Target, a DUF86 domain-containing protein: MRDNKLYLKDILDAMSAIERFVEGVDFENFKNNDEKSSAVIKKFEIIGEAAKNIPEDIRQMYPDVPWKEMSMFRDKLVHFYFGMKYEIIWATIKDVIPQLKPVIRKILDDLEAGK

Starting minibinder: MEKIVEAFNELSKEQQKKALEELAEFLEVYIGLSPKKSKKLIELHKEVVKAVKEEKGYEEVAKKAIEVFIEEMKESGEKDILSYGKNLIKLFAQ

Modelled complex:
């Protein structure tokens, strides 16, 4: 069993990497930059795999975190037939990550403080 | 606003259904990931799913989707939130 702190760190590191990848980048440049968009999608894959490994008791302790949705996000992207894939990715980057990152940080800080 | 509805209305019924199915999936994913749940988006999602299932009311729900997305973009107050409006335009205007 891996240390739960390592999975939370993986999530935070991936979120930070996504923020760096799109710093100063608008949506049209993101959508048309295969290198950046592929790198972002890979980071969401990492987030999803790490979320799957967070134990159920921790997930129940923090039920406002969308653990299941985080783990399924990459798989949901294949459902976008007419190319709204990049739009949902961009919306997630701009609206969701800023809300989730501080919550994940708080959980990690709680665990490091002696949980 | 009216031009987006006109573009949607020029789609075949089958194209309109597919556009609304993809909108329903977008809403499901976005709502599920968002820590803060928008009541307007949740209600819109229910209405879009209902319209697709019943195969009627497409124009009415498309108009409501445009209104809701514009309101959500304004309340968010950020330039990058305009991507929701652009997504809807691209989807409905194909």
């Amino acid at each position: 069993m891996r240390d739960n702190k390592l999975y939370l760190k993986d999530i935070l590191d991936a979120m930070s990497a996504i923020e760096r990848f799109v710093e100063g980048v608008d949506f049209e440049n993101f959508k048309n930059n295969d290198e950046k968009s592929s790198a972002v999608i890979k980071k969401f894959e990492i987030i999803g795999e790490a979320a799957k490994n967070i134990p159920e008791d921790i997930r129940q302790m923090y039920p406002d975190v969308p653990w299941k949705e985080m783990s399924m996000f990459r798989d949901k992207l294949v459902h976008f037939y007419f190319g709204m894939k990049y739009e949902i990715i961009w919306a997630t980057i701009k609206d969701v990550i800023p809300q989730l990152k501080p919550v994940i940080r708080k959980i990690l800080d709680d665990l490091e403080a002696g949980k | 606003m009216e031009k987006i509805v006109e573009a949607f209305n020029e789609l075949s019924k089958e194209q309109q259904k597919k556009a609304l199915e993809e909108l329903a999936e977008f809403l499901e994913v976005y709502i599920g990931l968002s820590p803060k749940k928008s009541k307007k988006l949740i209600e819109l999602h229910k209405e879009v799913v209902k319209a697709v299932k019943e195969e009627k009311g497409y124009e009415e729900v498309a108009k409501k989707a445009i209104e809701v997305f514009i309101e959500e973009m304004k309340e968010s107050g950020e330039k990058d939130i305009l991507s929701y409006g652009k997504n809807l335009i691209k989807l409905f205007a194909q």

All structures and binding outcomes here are computational predictions, and none has been measured.

## Design 1

Mutating binder Lys36 to Ser and Ile81 to His appears, in the prediction, to have no effect on binding. Position 36 lies in a loop and only grazes target Gln99 with either side chain. In helix 5, Ile81 brushes target Asp95, whereas His81 rests against target Trp90. An imidazole ring is a reasonable partner for an indole, but the new contact brings the pair no evident gain. The starting sequence remains the baseline.

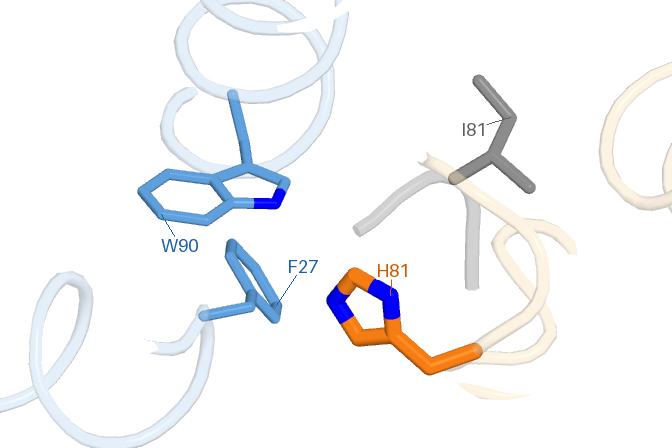
Ile81 to His near target Phe27 and Trp90, with the old binder laid onto the new pose, the old side chain gray, the new one orange and target residues blue. Each close-up shows one of several predicted models, with close polar atoms joined by dashes; a bond that most other predictions lack is treated as absent in the text.

## Design 2

The variant with Met73 to Phe and Asp80 to Phe is predicted to associate more readily than the baseline. Binder Met73, in a loop, has no stable contact with the target, while Phe73 reaches target Ala91. In helix 5, Asp80 lies against target Lys94, but its replacement settles among target Phe27, Glu87, Trp90 and Ala91. Binder Tyr84 also gains target Met84, although binder Glu25 loses its hydrogen bond to target His79.

Covering this largely nonpolar patch with aromatic rings probably accounts for the gain, though the share of each mutation is unknown. Both are carried into the new baseline.

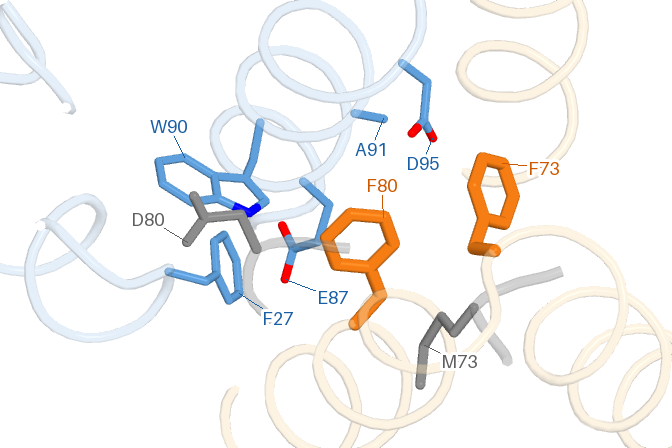
Asp80 to Phe and Met73 to Phe with target Phe27, Glu87, Trp90, Ala91 and Asp95, the old binder laid onto the new pose.

## Design 3

With Phe69 to Val and Ser83 to Ala, the modelled interaction is undermined. Binder Phe69 extends from helix 4 to target Met84, and the shorter Val no longer holds that contact. Ser83, in helix 5, sits against target Phe27 and hydrogen-bonds to target Lys31 and Glu87. Ala has no hydroxyl and only skims these residues.

Binder Glu25 recovers its bond to target His79 and binder Phe26 meets target Phe80, but these gains seem not to compensate. Either truncation could be responsible, and neither is kept.

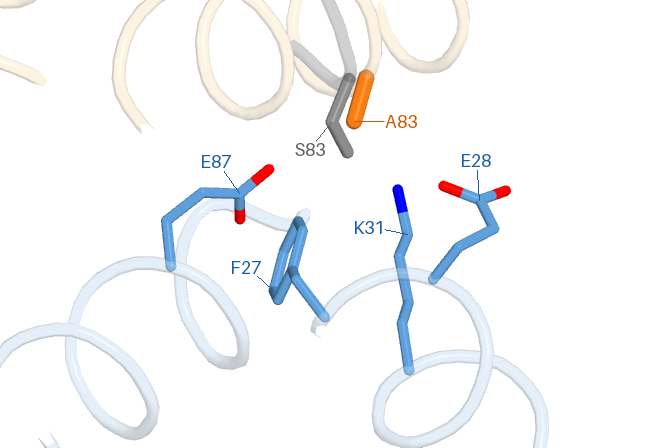
Ser83 to Ala beside target Phe27, Glu28, Lys31 and Glu87.

## Design 4

Leu23 to Glu together with Phe26 to Trp appears to impair predicted binding severely. Both positions are in binder helix 2. Leu23 touches target Met84, a nonpolar contact that the charged Glu gives up. Phe26 lies across target Met84, Glu87 and Ile88, whereas the larger Trp keeps Ile88 and otherwise faces target Phe73 and Lys76.

The pose shifts, separating binder Glu25 from target Phe80, binder Val29 from target Ile88, and binder Tyr30 from target Asp95. Extra bulk and a charge beside a hydrophobic surface could each unseat the helix. The baseline is unchanged.

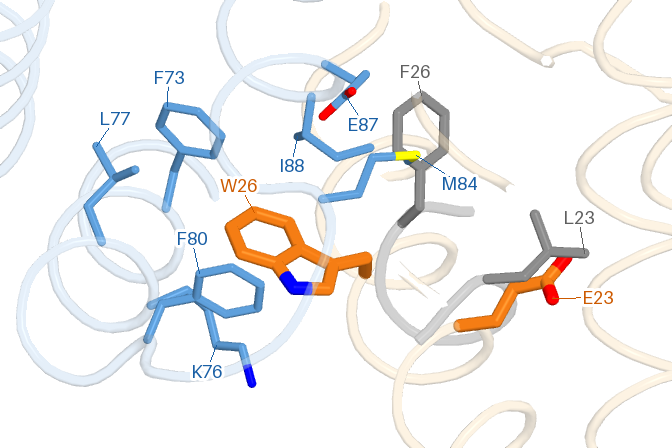
Phe26 to Trp and Leu23 to Glu with target Phe73, Lys76, Phe80, Met84, Glu87 and Ile88.

## Design 5

The variant with Leu33 to Arg and Phe92 to Tyr is expected to bind about as readily as the baseline. Leu33, in helix 2, nestles among target Glu69, Met70, Phe73 and Val96. Arg keeps the contacts with Phe73 and Val96, and hydrogen-bonds to target Thr92 and the backbone of target Phe73. In helix 5, Tyr92 lacks the contact that Phe92 makes with target Phe82. Binder Val29 also loses target Phe73, and binder Tyr30 loses target Ile88.

Arginine's aliphatic stem can partly stand in for leucine, and its hydrogen bonds may offset the lost packing. Neither mutation is adopted.

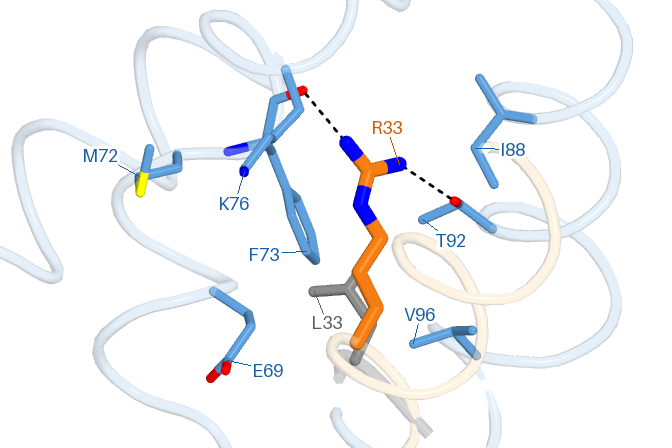
Leu33 to Arg among target Glu69, Phe73, Thr92 and Val96.

## Design 6

With Phe26 to Asn and Phe80 to Leu, the computed interaction is greatly weakened. The variant cannot be placed reliably on the target, so its contacts are unknown. In the baseline, binder Phe26 covers target Met84, Glu87 and Ile88, and binder Phe80 covers target Phe27, Glu87, Trp90 and Ala91. Asn is small and polar, and Leu lacks a flat ring, so the pair plausibly weakens two anchors at once. Both phenylalanines stay.

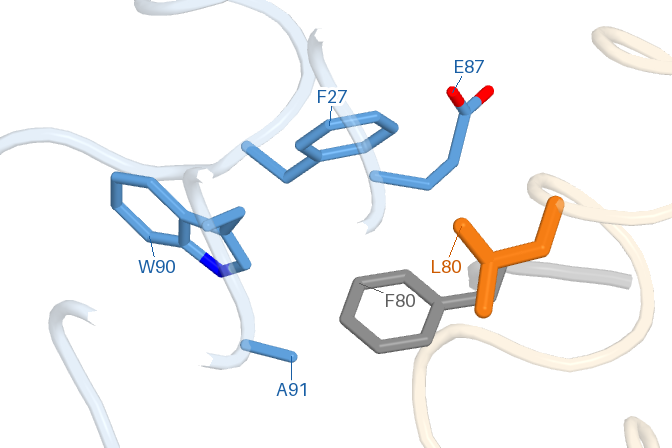
Phe80 to Leu with target Phe27, Glu87, Trp90 and Ala91.

## Design 7

Phe26 to Leu combined with Val29 to Phe appears to impair binding in the model. On binder helix 2, Leu26 keeps target Met84 and Ile88 but trades Glu87 for target Phe80. The enlarged residue 29 keeps target Phe73 and Lys76 but trades Ile88 for target Glu69.

Binder Lys79 gains a salt bridge with target Glu28, and binder Asn87 reaches target Phe82. However, binder Glu25, Tyr30 and Phe80 lose contact with target Phe80, Asp95 and Phe27, respectively. Moving the ring one turn along the helix seems to fit the surface less well, and the baseline stands.

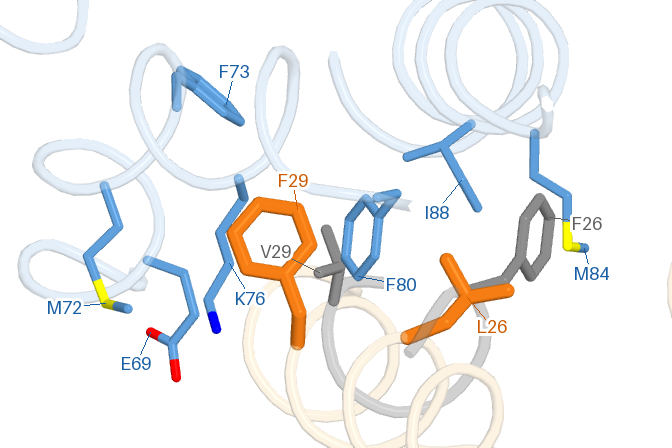
Val29 to Phe and Phe26 to Leu against target Glu69, Phe73, Lys76, Phe80, Met84 and Ile88.

## Design 8

The variant with Phe80 to Asp and Ala93 to Lys is predicted to associate less readily than the baseline. Both sites are in binder helix 5. Asp80 finds no lasting partner, abandoning the ring's contacts with target Phe27, Glu87, Trp90 and Ala91. Position 93 stays clear of the target as either Ala or Lys. The lost ring is the likelier cause, although an indirect effect of Lys93 is possible. Neither mutation is retained.

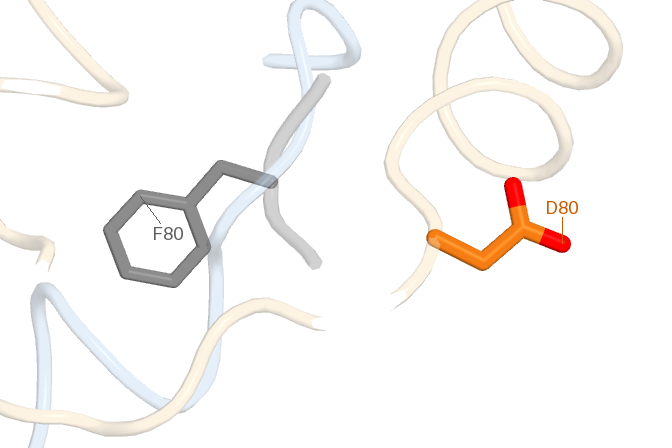
Phe80 to Asp, with the old binder laid onto the new pose and no target residue near enough to draw.

## Design 9

With Glu25 to Leu and Phe80 to Asp, the predicted interaction is essentially undisturbed. In helix 2, Leu25 gives up a salt bridge with target Lys76 but stays against target His79 and Phe80. Binder Asp80 replaces the ring's broad packing with a hydrogen bond to target Trp90, and binder Tyr84 loses target Met84.

Design 8 also carries Asp80 and fares worse, so Leu25 may be compensating here, perhaps because a nonpolar side chain suits the two target rings. The baseline is kept.

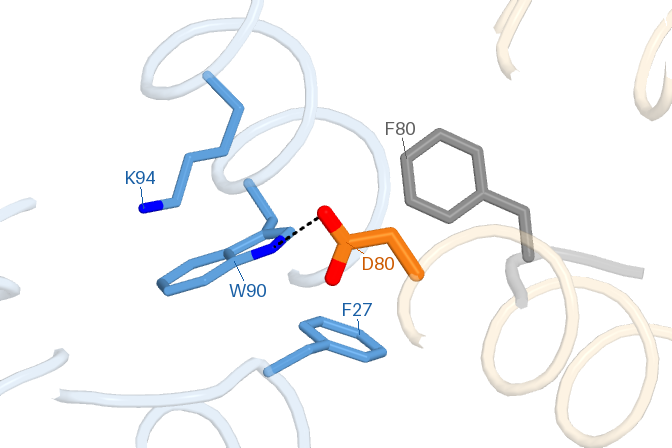
Phe80 to Asp near target Phe27, Trp90 and Lys94, with the old binder laid onto the new pose.

## Design 10

Glu22 to Asp with Tyr30 to Ile appears to leave modelled binding unchanged. Both are in binder helix 2. Glu22 lies along target Phe80, Tyr81, Phe82 and Met84 and hydrogen-bonds to the backbone of target residues 82 to 84. The shorter Asp retains only the Phe80 contact. Ile30 preserves tyrosine's contacts with target Ile88, Ala91 and Val96, but loses its packing and hydrogen bond with Asp95.

Elsewhere, binder Phe73 meets target Asp95, the backbone of binder Ser76 bonds to target Trp90, and binder Phe26 loses target Glu87. The lost hydrogen bonds seem replaceable, perhaps because the nonpolar contacts at position 30 survive. The baseline stays.

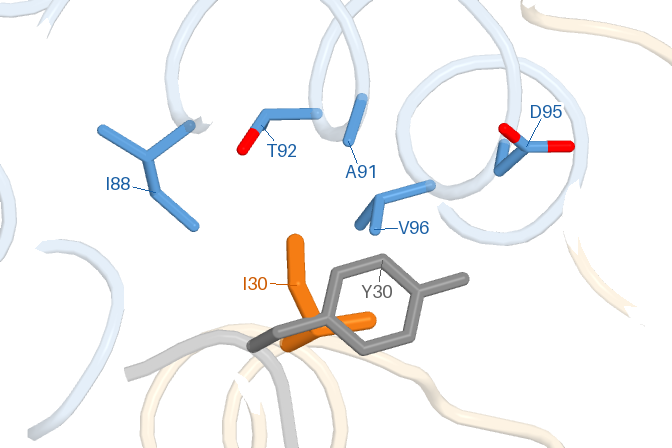
Tyr30 to Ile with target Ile88, Ala91, Thr92, Asp95 and Val96.

## Design 11

The variant with Ile66 to Leu and Phe80 to Asp is computed to bind less readily than the baseline. Position 66, in helix 4, has no persistent target contact in either form. Binder Asp80 touches and hydrogen-bonds to target Trp90 but leaves the rest of the patch. Binder Tyr84 moves from target Met84 to Phe27 and Trp90, and binder Glu25 bonds to target His79.

The Trp90 bond also forms in design 9, so it is probably not enough by itself to replace the ring. Both mutations are dropped.

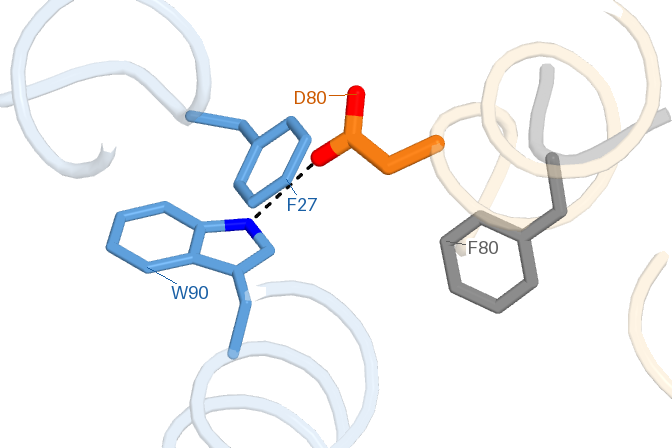
Phe80 to Asp beside target Phe27 and Trp90, with the old binder laid onto the new pose.

## Design 12

With Leu33 to Ile and Glu75 to Gly, the predicted interaction is strongly reinforced. Ile33 keeps leucine's contacts with target Glu69, Met70 and Val96, and exchanges target Phe73 for Thr92. Binder loop residue Glu75 has no regular partner, whereas Gly75 hydrogen-bonds through its backbone to target Asp95.

Glycine may let the loop bend toward the aspartate while removing a nearby negative charge, and the branched Ile may fit its site more snugly. This design cannot separate those effects. Both mutations enter the baseline.

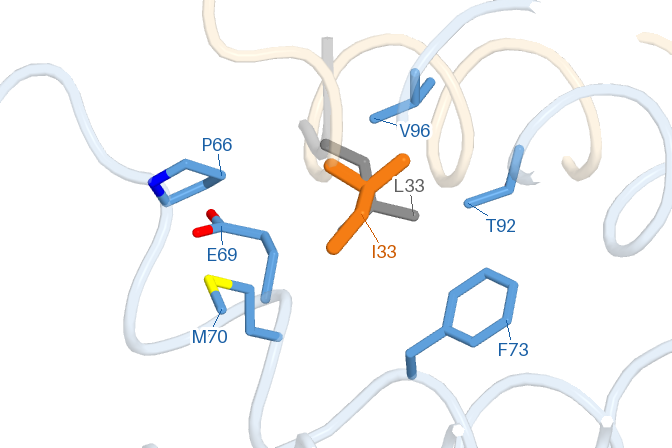
Leu33 to Ile among target Pro66, Glu69, Met70, Phe73, Thr92 and Val96.

## Design 13

Glu25 to Phe together with Ile33 to Leu appears to make no difference to computed binding. Phe25 lies against target His79 and Phe80, as Glu does. Leu33 keeps target Glu69 and Thr92 and gains target Phe73, but loses Met70 and Val96. Binder Glu28 forms a salt bridge with target Lys76, while binder Phe26 loses target Ala91. Either both mutations are neutral or their effects cancel, and neither is taken forward.

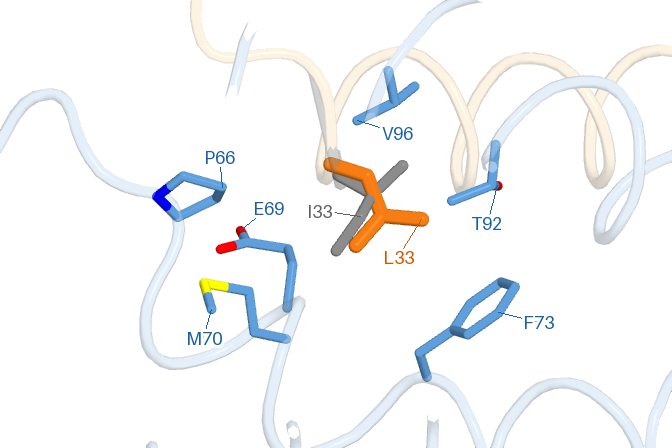
Ile33 to Leu among target Pro66, Glu69, Met70, Phe73, Thr92 and Val96.

## Design 14

The variant with Glu25 to Phe and Leu27 to Val is predicted to associate more readily than the baseline. Phe25 keeps the contacts with target His79 and Phe80, now offering an aromatic face to their rings. Position 27, also in helix 2, stays off the target as Leu or Val. Binder Phe26 trades target Ala91 for Phe80, binder Ile33 gains target Phe73, and binder Val29 loses target Lys76.

Design 13 also has Phe25 yet shows no gain. Leu33 may cancel a benefit there, or Val27 may help here by adjusting how the helix sits. Both mutations join the baseline.

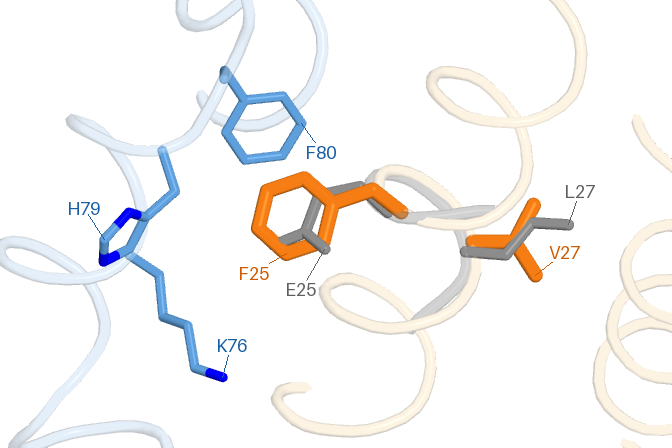
Glu25 to Phe and Leu27 to Val with target Lys76, His79 and Phe80.

## Design 15

With Glu72 to Met and Phe92 to Glu, the modelled interaction is badly undermined. Glu72, in helix 4, only brushes target Asp95, and Met makes no lasting contact. Binder Phe92 rests on target Tyr81, a contact that Glu does not keep.

The pose shifts. Binder Phe25 gains target Lys76, but binder Glu22 loses its bond to the backbone of target Tyr81, and the backbones of binder Gly75 and Ser76 release target Asp95. Tyr92 also loses its contact in design 5 without a net penalty, so the charge at 92 or the mutation at 72 may matter more than the missing contact. The baseline holds.

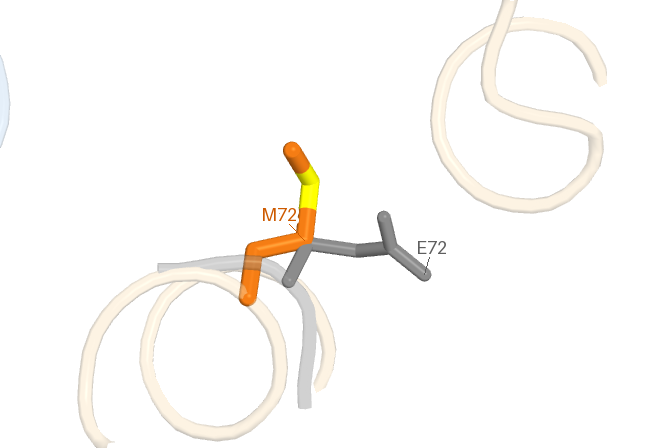
Glu72 to Met, with the old binder laid onto the new pose and no target residue within drawing range.

## Design 16

Phe80 to Tyr with Ser83 to His appears to impair predicted binding. Tyr80 keeps target Phe27, Glu87 and Trp90, and adds packing on Ala91 and a hydrogen bond to its backbone. His83 gives up serine's contact with target Phe27 and bond to target Glu28, instead touching Lys31 and bonding to Glu87.

Binder Lys18 and Glu22 gain contacts around target Phe80 and Phe82. However, binder Ile33 loses target Phe73, and the Gly75 and Ser76 backbones again lose target Asp95. The larger side chains may gain locally at the expense of the wider fit. Neither is kept.

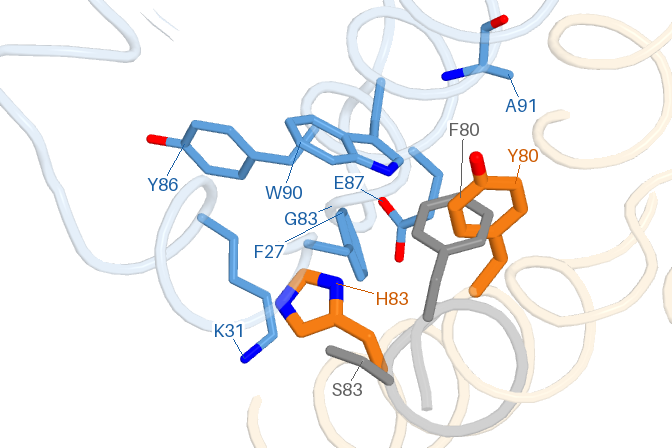
Phe80 to Tyr and Ser83 to His with target Phe27, Lys31, Glu87, Trp90 and Ala91.

## Design 17

The variant with Phe25 to Leu and Tyr84 to Arg is expected to bind far less readily than the baseline. Leu25 still touches target His79 and Phe80. In helix 5, binder Tyr84 spans target Met84 and Glu87, while Arg keeps only Met84. Binder Glu22 gains contact with target Phe80 and bonds to the backbone of target Gly83 and Met84, but binder Leu91 loses target Tyr81, and the loop's backbone bonds to target Asp95 disappear.

Leu25 seems tolerated in design 9, which casts suspicion on the flexible, charged Arg84 without isolating it. The baseline is retained.

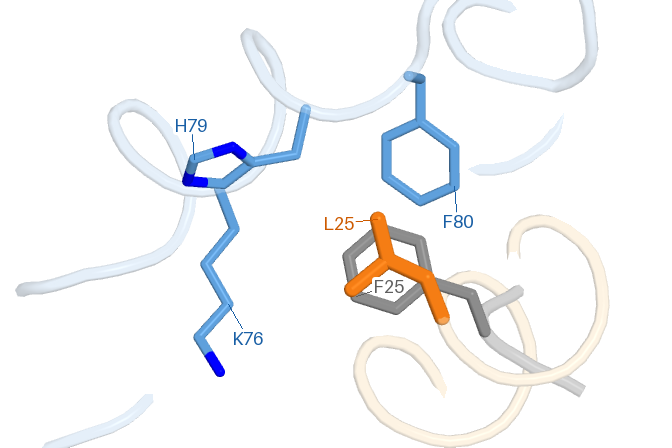
Phe25 to Leu beside target Lys76, His79 and Phe80.

## Design 18

With Phe26 to Leu and Lys36 to Gln, the computed interaction is sharply weakened. Leu26 keeps target Phe80 and Ile88 but loses Glu87. Position 36 still only grazes target Gln99. Binder Val29 gains target Lys76 and binder Asn87 gains target Met84, yet the bonds from binder Glu22 to the target Tyr81 backbone and from the binder loop backbone to target Asp95 are lost.

Position 36 tolerates Ser in design 1, so the smaller residue at 26 is the more probable cause. Neither mutation is carried forward.

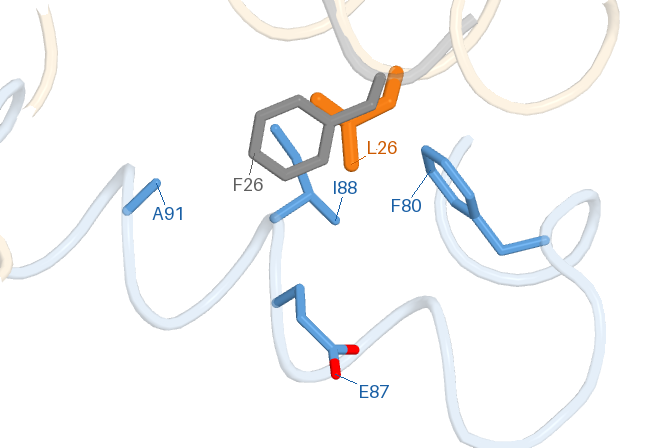
Phe26 to Leu with target Phe80, Glu87, Ile88 and Ala91.

## Final design

Design 14 is the best overall, with a confidently modelled interface and far better predicted binding than the start. It carries Glu25 to Phe, Leu27 to Val, Leu33 to Ile, Met73 to Phe, Glu75 to Gly and Asp80 to Phe.

Final sequence: MEKIVEAFNELSKEQQKKALEELAFFVEVYIGISPKKSKKLIELHKEVVKAVKEEKGYEEVAKKAIEVFIEEFKGSGEKFILSYGKNLIKLFAQ

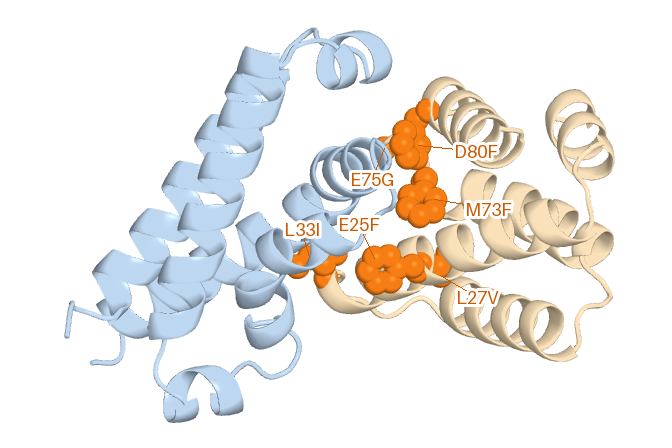
The whole final complex, with the target pale blue, the binder pale orange and side chains that differ from the start as orange spheres.

## What the predictions favor

The predictions favor a largely nonpolar face on binder helix 2. Phe26 covers target Phe80, Glu87 and Ile88, and every design that replaces it fares worse, always alongside a second mutation. Around it, the preferred arrangement has Phe25 against target His79 and Phe80, a compact Val29, Tyr or Ile at 30 over target Ile88, Ala91 and Val96, and Ile33 near target Met70 and Val96.

On helix 5, they favor Phe80 against target Phe27 and Trp90, a small hydrogen-bonding Ser83, Tyr84 over target Met84 and Glu87, and an uncharged aromatic residue at 92 near target Tyr81. In the preceding binder loop, Phe73 covers target Ala91, and Gly75 and Ser76 offer their backbones to target Asp95. Those bonds vanish in several weaker designs, though that may be a symptom of poorer fit.

The predictions argue against resizing residue 26, shrinking Phe69 and Ser83 together, or introducing charge at binder positions 23, 80, 84 and 92, with the caution that each of these is tested only in a pair. They also disfavor local hydrogen bonds gained at the cost of the fit across the rest of the interface.